# A nanobody against a winged helix regulator from Stappia

A tryptophan sits on a helix of this winged helix-turn-helix transcriptional regulator from an unclassified Stappia, offering a binder its broad indole ring. Our target sequence may cover just one domain of the protein.

Target: MEILKGAWTPNVIWCLAAGPRRFSELRLDIPAVSAKVLTARLRDLERKGVVARTVRPTSPPSVEYCLTDLGAELLPAIRAIVDVSHKLKTRNTPADLSGDTEVEVGE

Starting nanobody: QVQLVESGGALVQPGGSLRLSCAASGFAVSDYNMRWYRQAPGKEREWVAGMTGRLGFISYEDSVKGRFTISRDDARNTVYLQMNSLKPEDTAVYYCNVFDSPSYWGQGTQVTVSS

Every structure and outcome here is computed, and none is measured. Numbering runs sequentially along each chain, without an antibody scheme.

That tryptophan is the target's Trp14. The nanobody's CDR1 and CDR2 surround it and the nearby Ala17 and Ala18, while CDR3 reaches the helix bearing Arg79. Each design edits the incumbent, the best design so far. Edited residues always belong to the nanobody, and the residues they touch to the target.

## 1. L55I, D100F, S101N

Leu55 in CDR2 rests on Trp14. In CDR3, Asp100 forms a salt bridge with Arg79, and Ser101 lies against Glu73. Predicted affinity hardly moves, so the incumbent stays. Ile55 meets Val82 and His86, Phe100 grazes Ala72, and Asn101 hydrogen-bonds to Glu73. These contacts may offset the lost bridge.

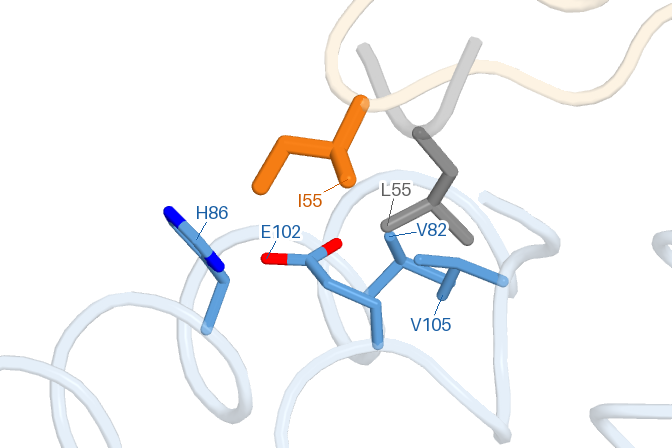
L55I near Val82 and His86, with the old side chain gray, the new one orange and target residues blue. Here and below, any dashes link polar atoms that lie close in one sampled model; the description keeps to bonds found in a majority of the models.

## 2. D100I

This edit alone replaces Arg79's acidic partner with a hydrophobic residue. Predicted affinity decreases sharply, and no reliable pose emerges. Since design 1 tolerates losing the charge, isoleucine's branching next to the backbone may be what troubles the loop.

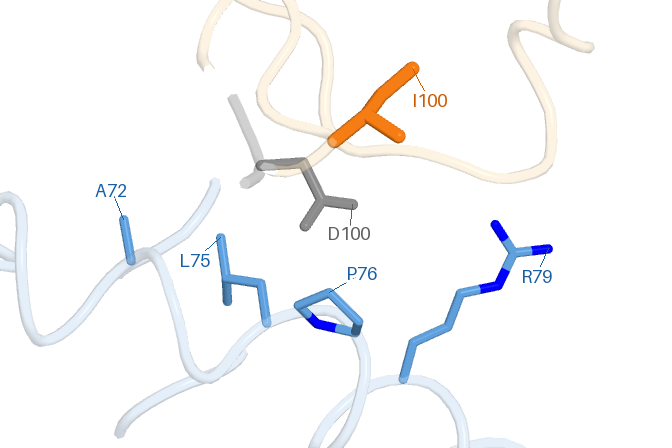
D100I beside Ala72, Leu75, Pro76 and Arg79.

## 3. D100E, S101N

The acid facing Arg79 grows longer, and the serine on Glu73 becomes an amide. Predicted affinity holds steady, and neither edit is kept. Glu100 preserves the bridge and Asn101 hydrogen-bonds to Glu73, but the nanobody's Asn33 slips off Trp14, perhaps cancelling any gain.

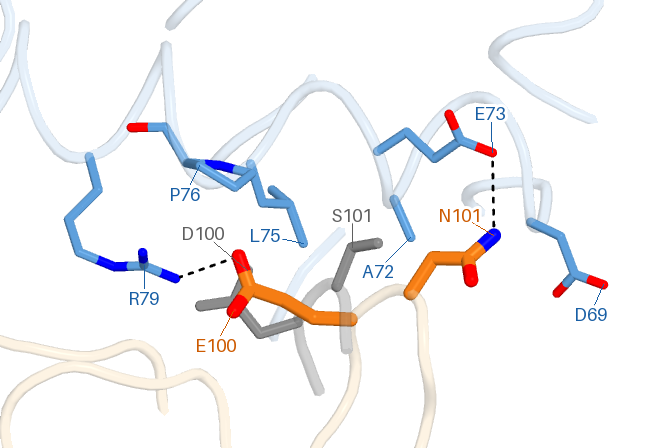
D100E and S101N near Glu73 and Arg79.

## 4. G50I, F57N

In CDR2, Gly50 just brushes Ala18, while Phe57 covers Cys15 and Asp29. The result is a large decrease in predicted affinity, with no dependable placement. Isoleucine may crowd Ala18, or asparagine may cover Cys15 poorly.

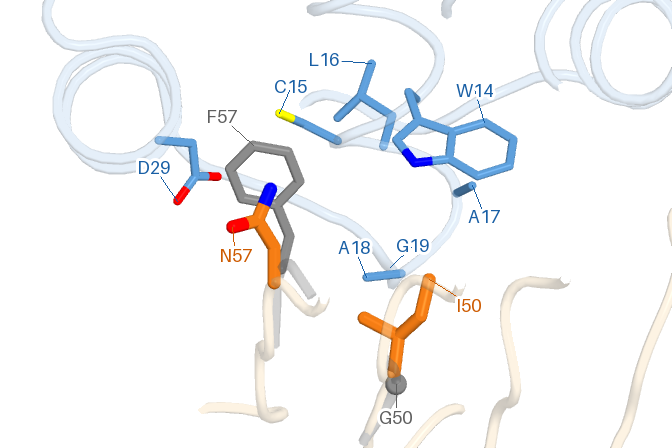
G50I and F57N near Cys15, Ala18 and Asp29.

## 5. G50L, G53M, S101K

CDR2's glycines, skimming Ala18 and Trp14 respectively, gain large side chains, and lysine replaces the serine on Glu73. Predicted affinity decreases steeply, leaving the pose uncertain. Lysine should suit an acidic neighbor, so crowding at the glycines seems likelier, though unproven.

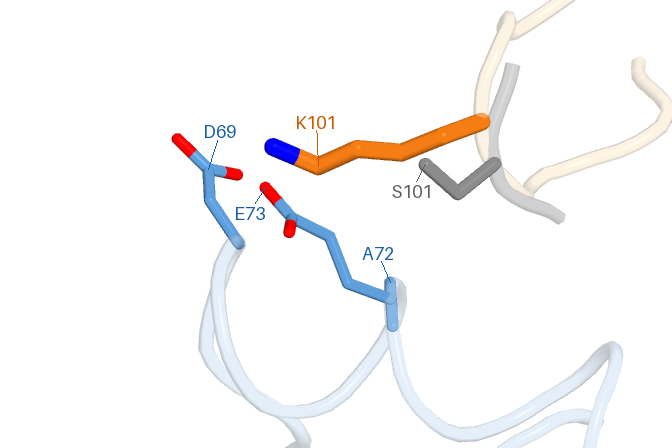
S101K beside Asp69, Ala72 and Glu73.

## 6. F99P

Phe99 in CDR3 nestles among Ala17, Leu67, Ala72 and Leu75. With proline, predicted affinity decreases drastically and the complex cannot be modelled with confidence. Proline probably leaves this hydrophobic pocket unfilled while constraining the loop's backbone.

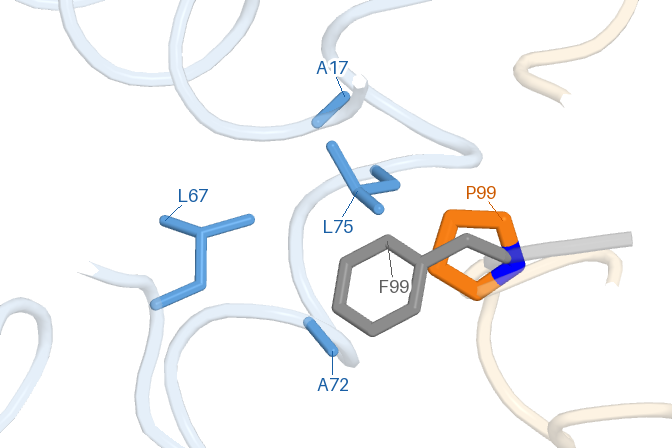
F99P among Ala17, Leu67, Ala72 and Leu75.

## 7. R35E

Arg35 in CDR1 lies on Ala18 and hydrogen-bonds to the backbone of Leu16 and Ala17. Reversing its charge greatly decreases predicted affinity, and no convincing pose remains. Carbonyls near a helix end welcome hydrogen-bond donors, so glutamate is probably a poor partner.

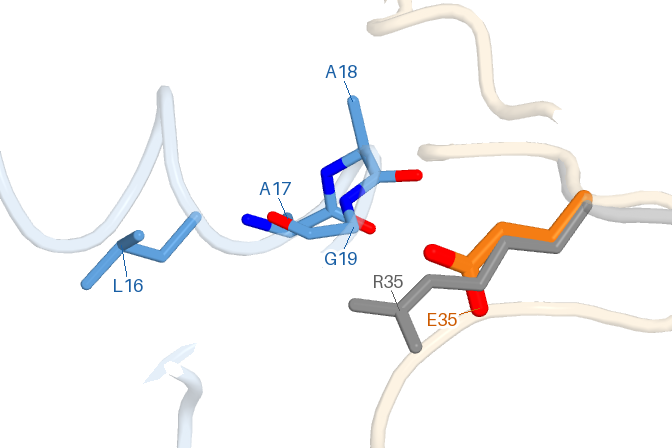
R35E near Leu16, Ala17, Ala18 and Gly19.

## 8. G50P, R54Q, F57Y

These CDR2 edits alter the glycine by Ala18, the arginine paired with Asp83, and the ring over Cys15 and Asp29. Predicted affinity decreases heavily, without a trustworthy pose. Proline could distort the strand, but the other edits cannot be cleared.

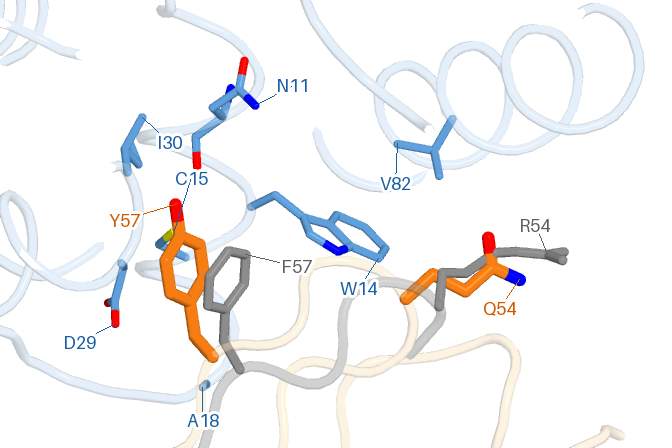
R54Q and F57Y near Trp14, Cys15, Asp29 and Val82.

## 9. Y32F, G50D, R54K

CDR1's Tyr32 leans on Arg79, Gly50 borders Ala18, and Arg54 pairs with Asp83. A large decrease in predicted affinity follows, and the docking is unresolved. Two edits are conservative, which casts suspicion on burying a charge at position 50.

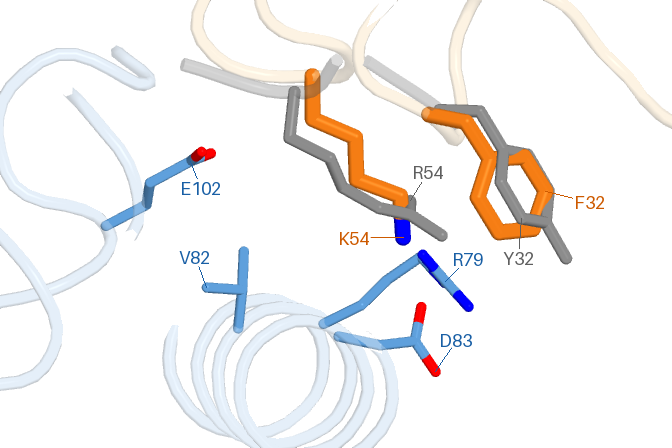
Y32F and R54K near Arg79, Val82 and Asp83.

## 10. N33K

Asn33 in CDR1 tucks against Trp14 and Ala17. Lysine decreases predicted affinity severely and yields no credible pose. A long, charged side chain probably fits badly against this nonpolar surface.

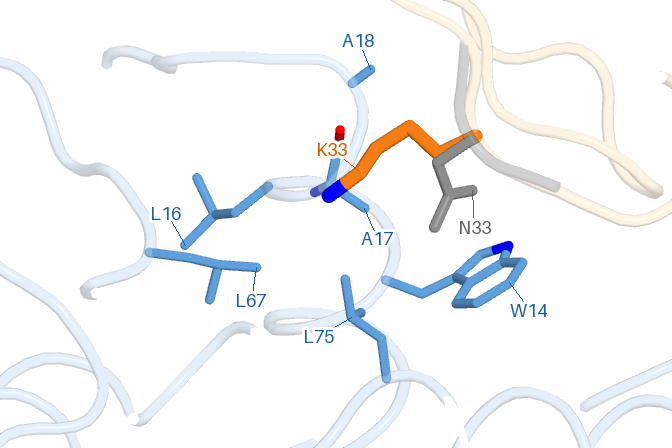
N33K near Trp14, Ala17 and Leu75.

## 11. R35L, T52F, D100V

Arg35 grips the target's backbone, CDR2's Thr52 touches Trp14, Ala17 and Ala18, and Asp100 bridges to Arg79. Predicted affinity decreases sharply, with no settled binding mode. Each edit is suspect: leucine lacks a donor, phenylalanine is bulky, and valine branches like isoleucine.

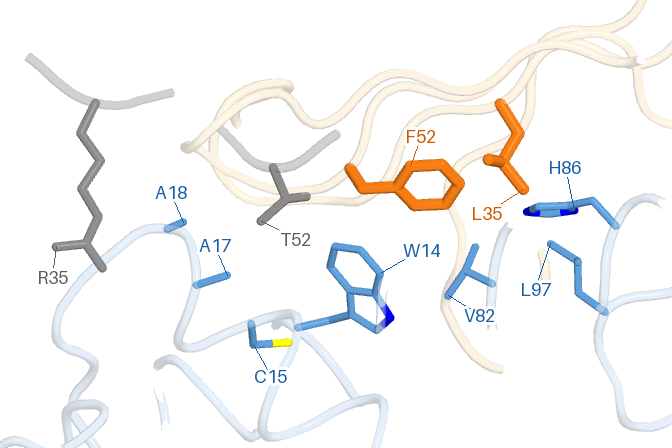
R35L and T52F near Trp14, Ala17 and Ala18.

## 12. R35N, F57Y

The arginine holding Leu16 and Ala17 shortens to asparagine, and the ring over Cys15 gains a hydroxyl. The pair brings a steep decrease in predicted affinity and an unreliable pose. Asparagine may be too short to reach the backbone, though tyrosine could also contribute.

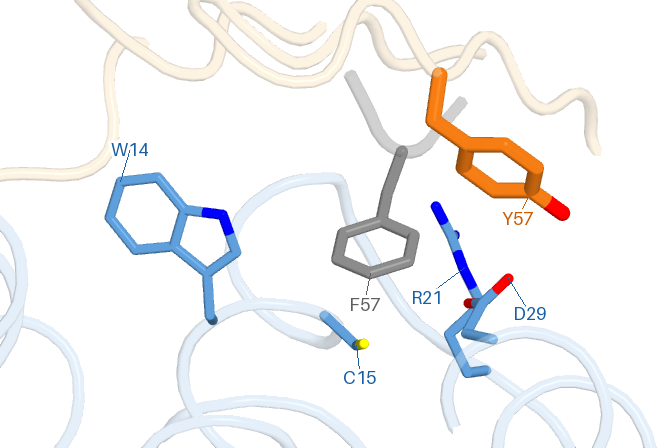
F57Y near Trp14, Cys15, Arg21 and Asp29.

## 13. S59A, D100Q

Ser59 in CDR2 sits against Arg21, and Asp100 pairs with Arg79. Predicted affinity increases, making this the incumbent. Ala59 still touches Arg21, while Gln100 gives up the bridge and only grazes Ala72. The contacts do not explain the gain, and neither edit is isolated.

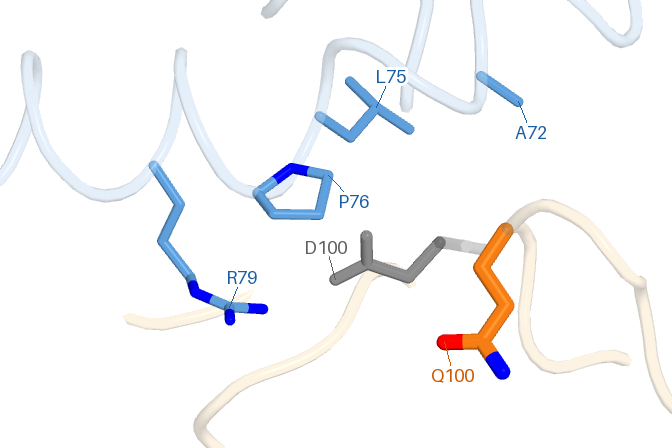
D100Q beside Ala72, Leu75, Pro76 and Arg79.

## 14. D31S, R54F, F57I

CDR1's Asp31 makes a backbone hydrogen bond to Arg79. Arg54 pairs with Asp83 but now also presses against the like-charged Arg79, and Phe57 covers Cys15, Ala18 and Asp29. An increase in predicted affinity carries all three edits forward.

Phe54 packs against Trp14, Arg79, Val82 and His86, with a backbone hydrogen bond to Trp14. Ile57 retains Cys15 and Asp29, and Ser31 barely reaches Arg79. Trading charge repulsion for aromatic packing plausibly helps, though the edits share the credit.

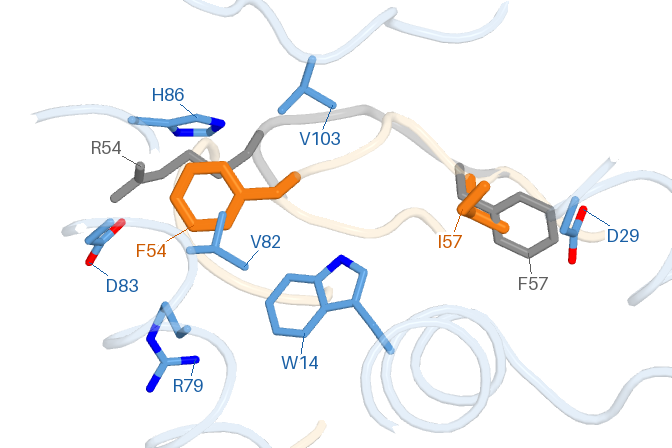
R54F and F57I near Trp14, Asp29, Arg79, Val82 and His86.

## 15. A59Y

Ala59 now touches both Ala18 and Arg21. Tyrosine here decreases predicted affinity by a wide margin, so alanine stays. Tyr59 hydrogen-bonds to Asp29, but the nanobody's Ile57 loses both Cys15 and Asp29. The ring seems to win its bond by displacing a useful neighbor.

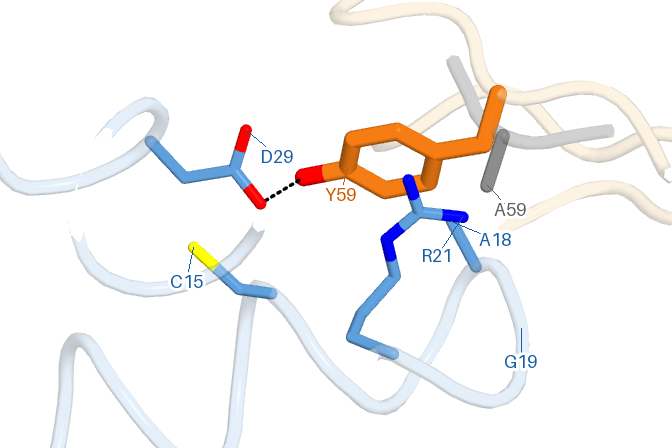
A59Y near Cys15, Ala18, Arg21 and Asp29.

## 16. R35Y, F54V, F99Y

Arg35 bonds to the backbone from Leu16 to Ala18, Phe54 lies on Trp14, and Phe99 fills the pocket by Leu67. Predicted affinity decreases dramatically, and the pose becomes doubtful. Lost hydrogen bonds, reduced packing or a buried hydroxyl could each be responsible.

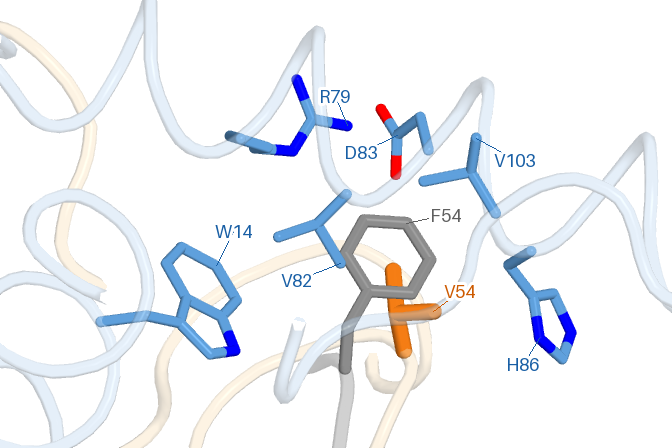
F54V near Trp14, Arg79, Val82 and His86.

## 17. S30W, R35D, G53V

CDR1's Ser30 has no lasting contact, Arg35 holds the target's backbone, and Gly53 skims Trp14 and Val103. The decrease in predicted affinity is large, with no firm placement. An acid at 35 echoes design 7 and may be sufficient explanation.

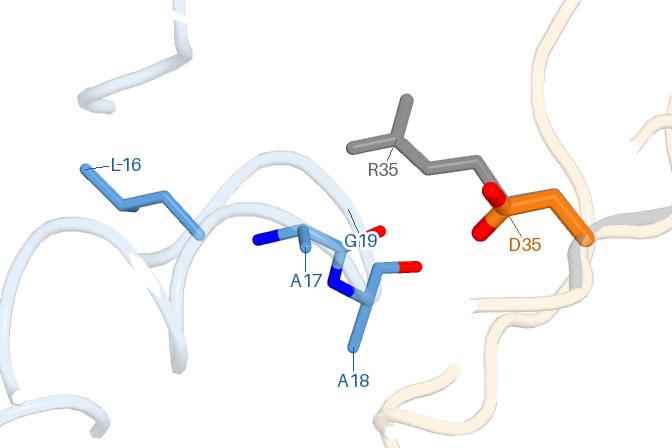
R35D near Leu16, Ala17, Ala18 and Gly19.

## 18. Q100D

Gln100 only brushes Ala72, Leu75 and Arg79. Restoring aspartate increases predicted affinity, and the edit is kept. Asp100 rests on Pro76 and renews the salt bridge with Arg79, the likely source of the gain. In hindsight, design 13 may owe its advance to Ala59, although the surrounding sequence has since changed.

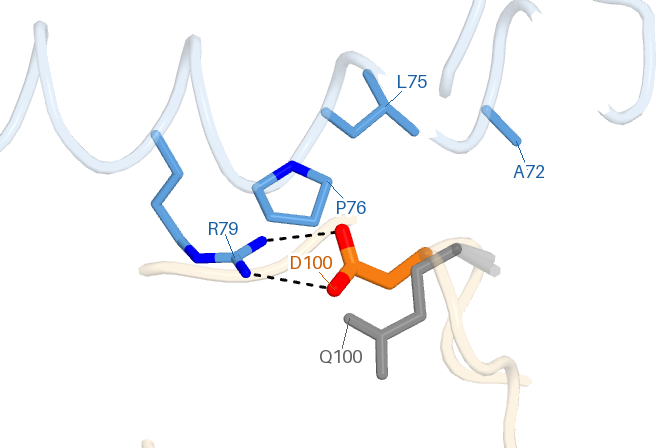
Q100D beside Ala72, Leu75, Pro76 and Arg79.

## The final design

Design 18 is the best overall, with a confidently modelled interface and predicted affinity far above the start. It carries D31S, R54F, F57I and S59A.

Final nanobody: QVQLVESGGALVQPGGSLRLSCAASGFAVSSYNMRWYRQAPGKEREWVAGMTGFLGIIAYEDSVKGRFTISRDDARNTVYLQMNSLKPEDTAVYYCNVFDSPSYWGQGTQVTVSS

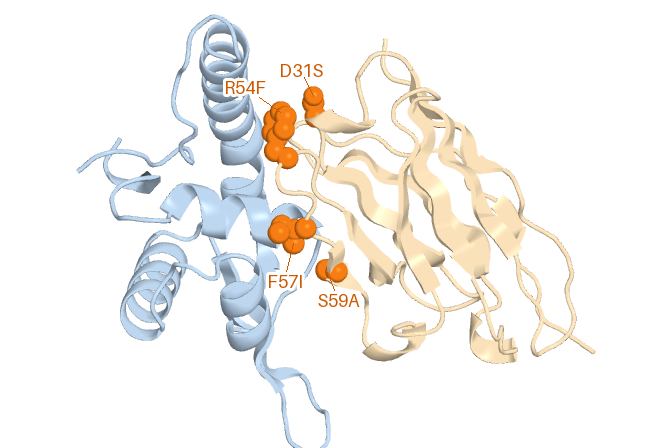
The final complex, with the target pale blue, the nanobody pale orange and side chains that differ from the start as orange spheres.

## What this target wants

The predictions favor a nanobody with Arg35 donating hydrogen bonds to the target's Leu16 and Ala17 backbone, Phe99 filling the pocket by Leu67 and Leu75, and compact Asn33 against Trp14. Single edits at each are very costly, though few alternatives are sampled. Asp100 is the preferred partner for Arg79, even if that bridge is not indispensable.

In CDR2, they favor an aromatic ring at 54 on Trp14 and a hydrophobic residue at 57 over Cys15, both supported only in combination, plus a small side chain at 59. The unedited framework adds Trp47 on the target's Ala18 to Pro20, and salt bridges from Asp62 and Lys65 to the target's Arg22 and Glu25.

The predictions argue against an acid at 35, lysine at 33, proline at 99, tyrosine at 59 and isoleucine at 100. Enlarging Gly50, Thr52 or Gly53 also looks risky, although those edits never appear alone.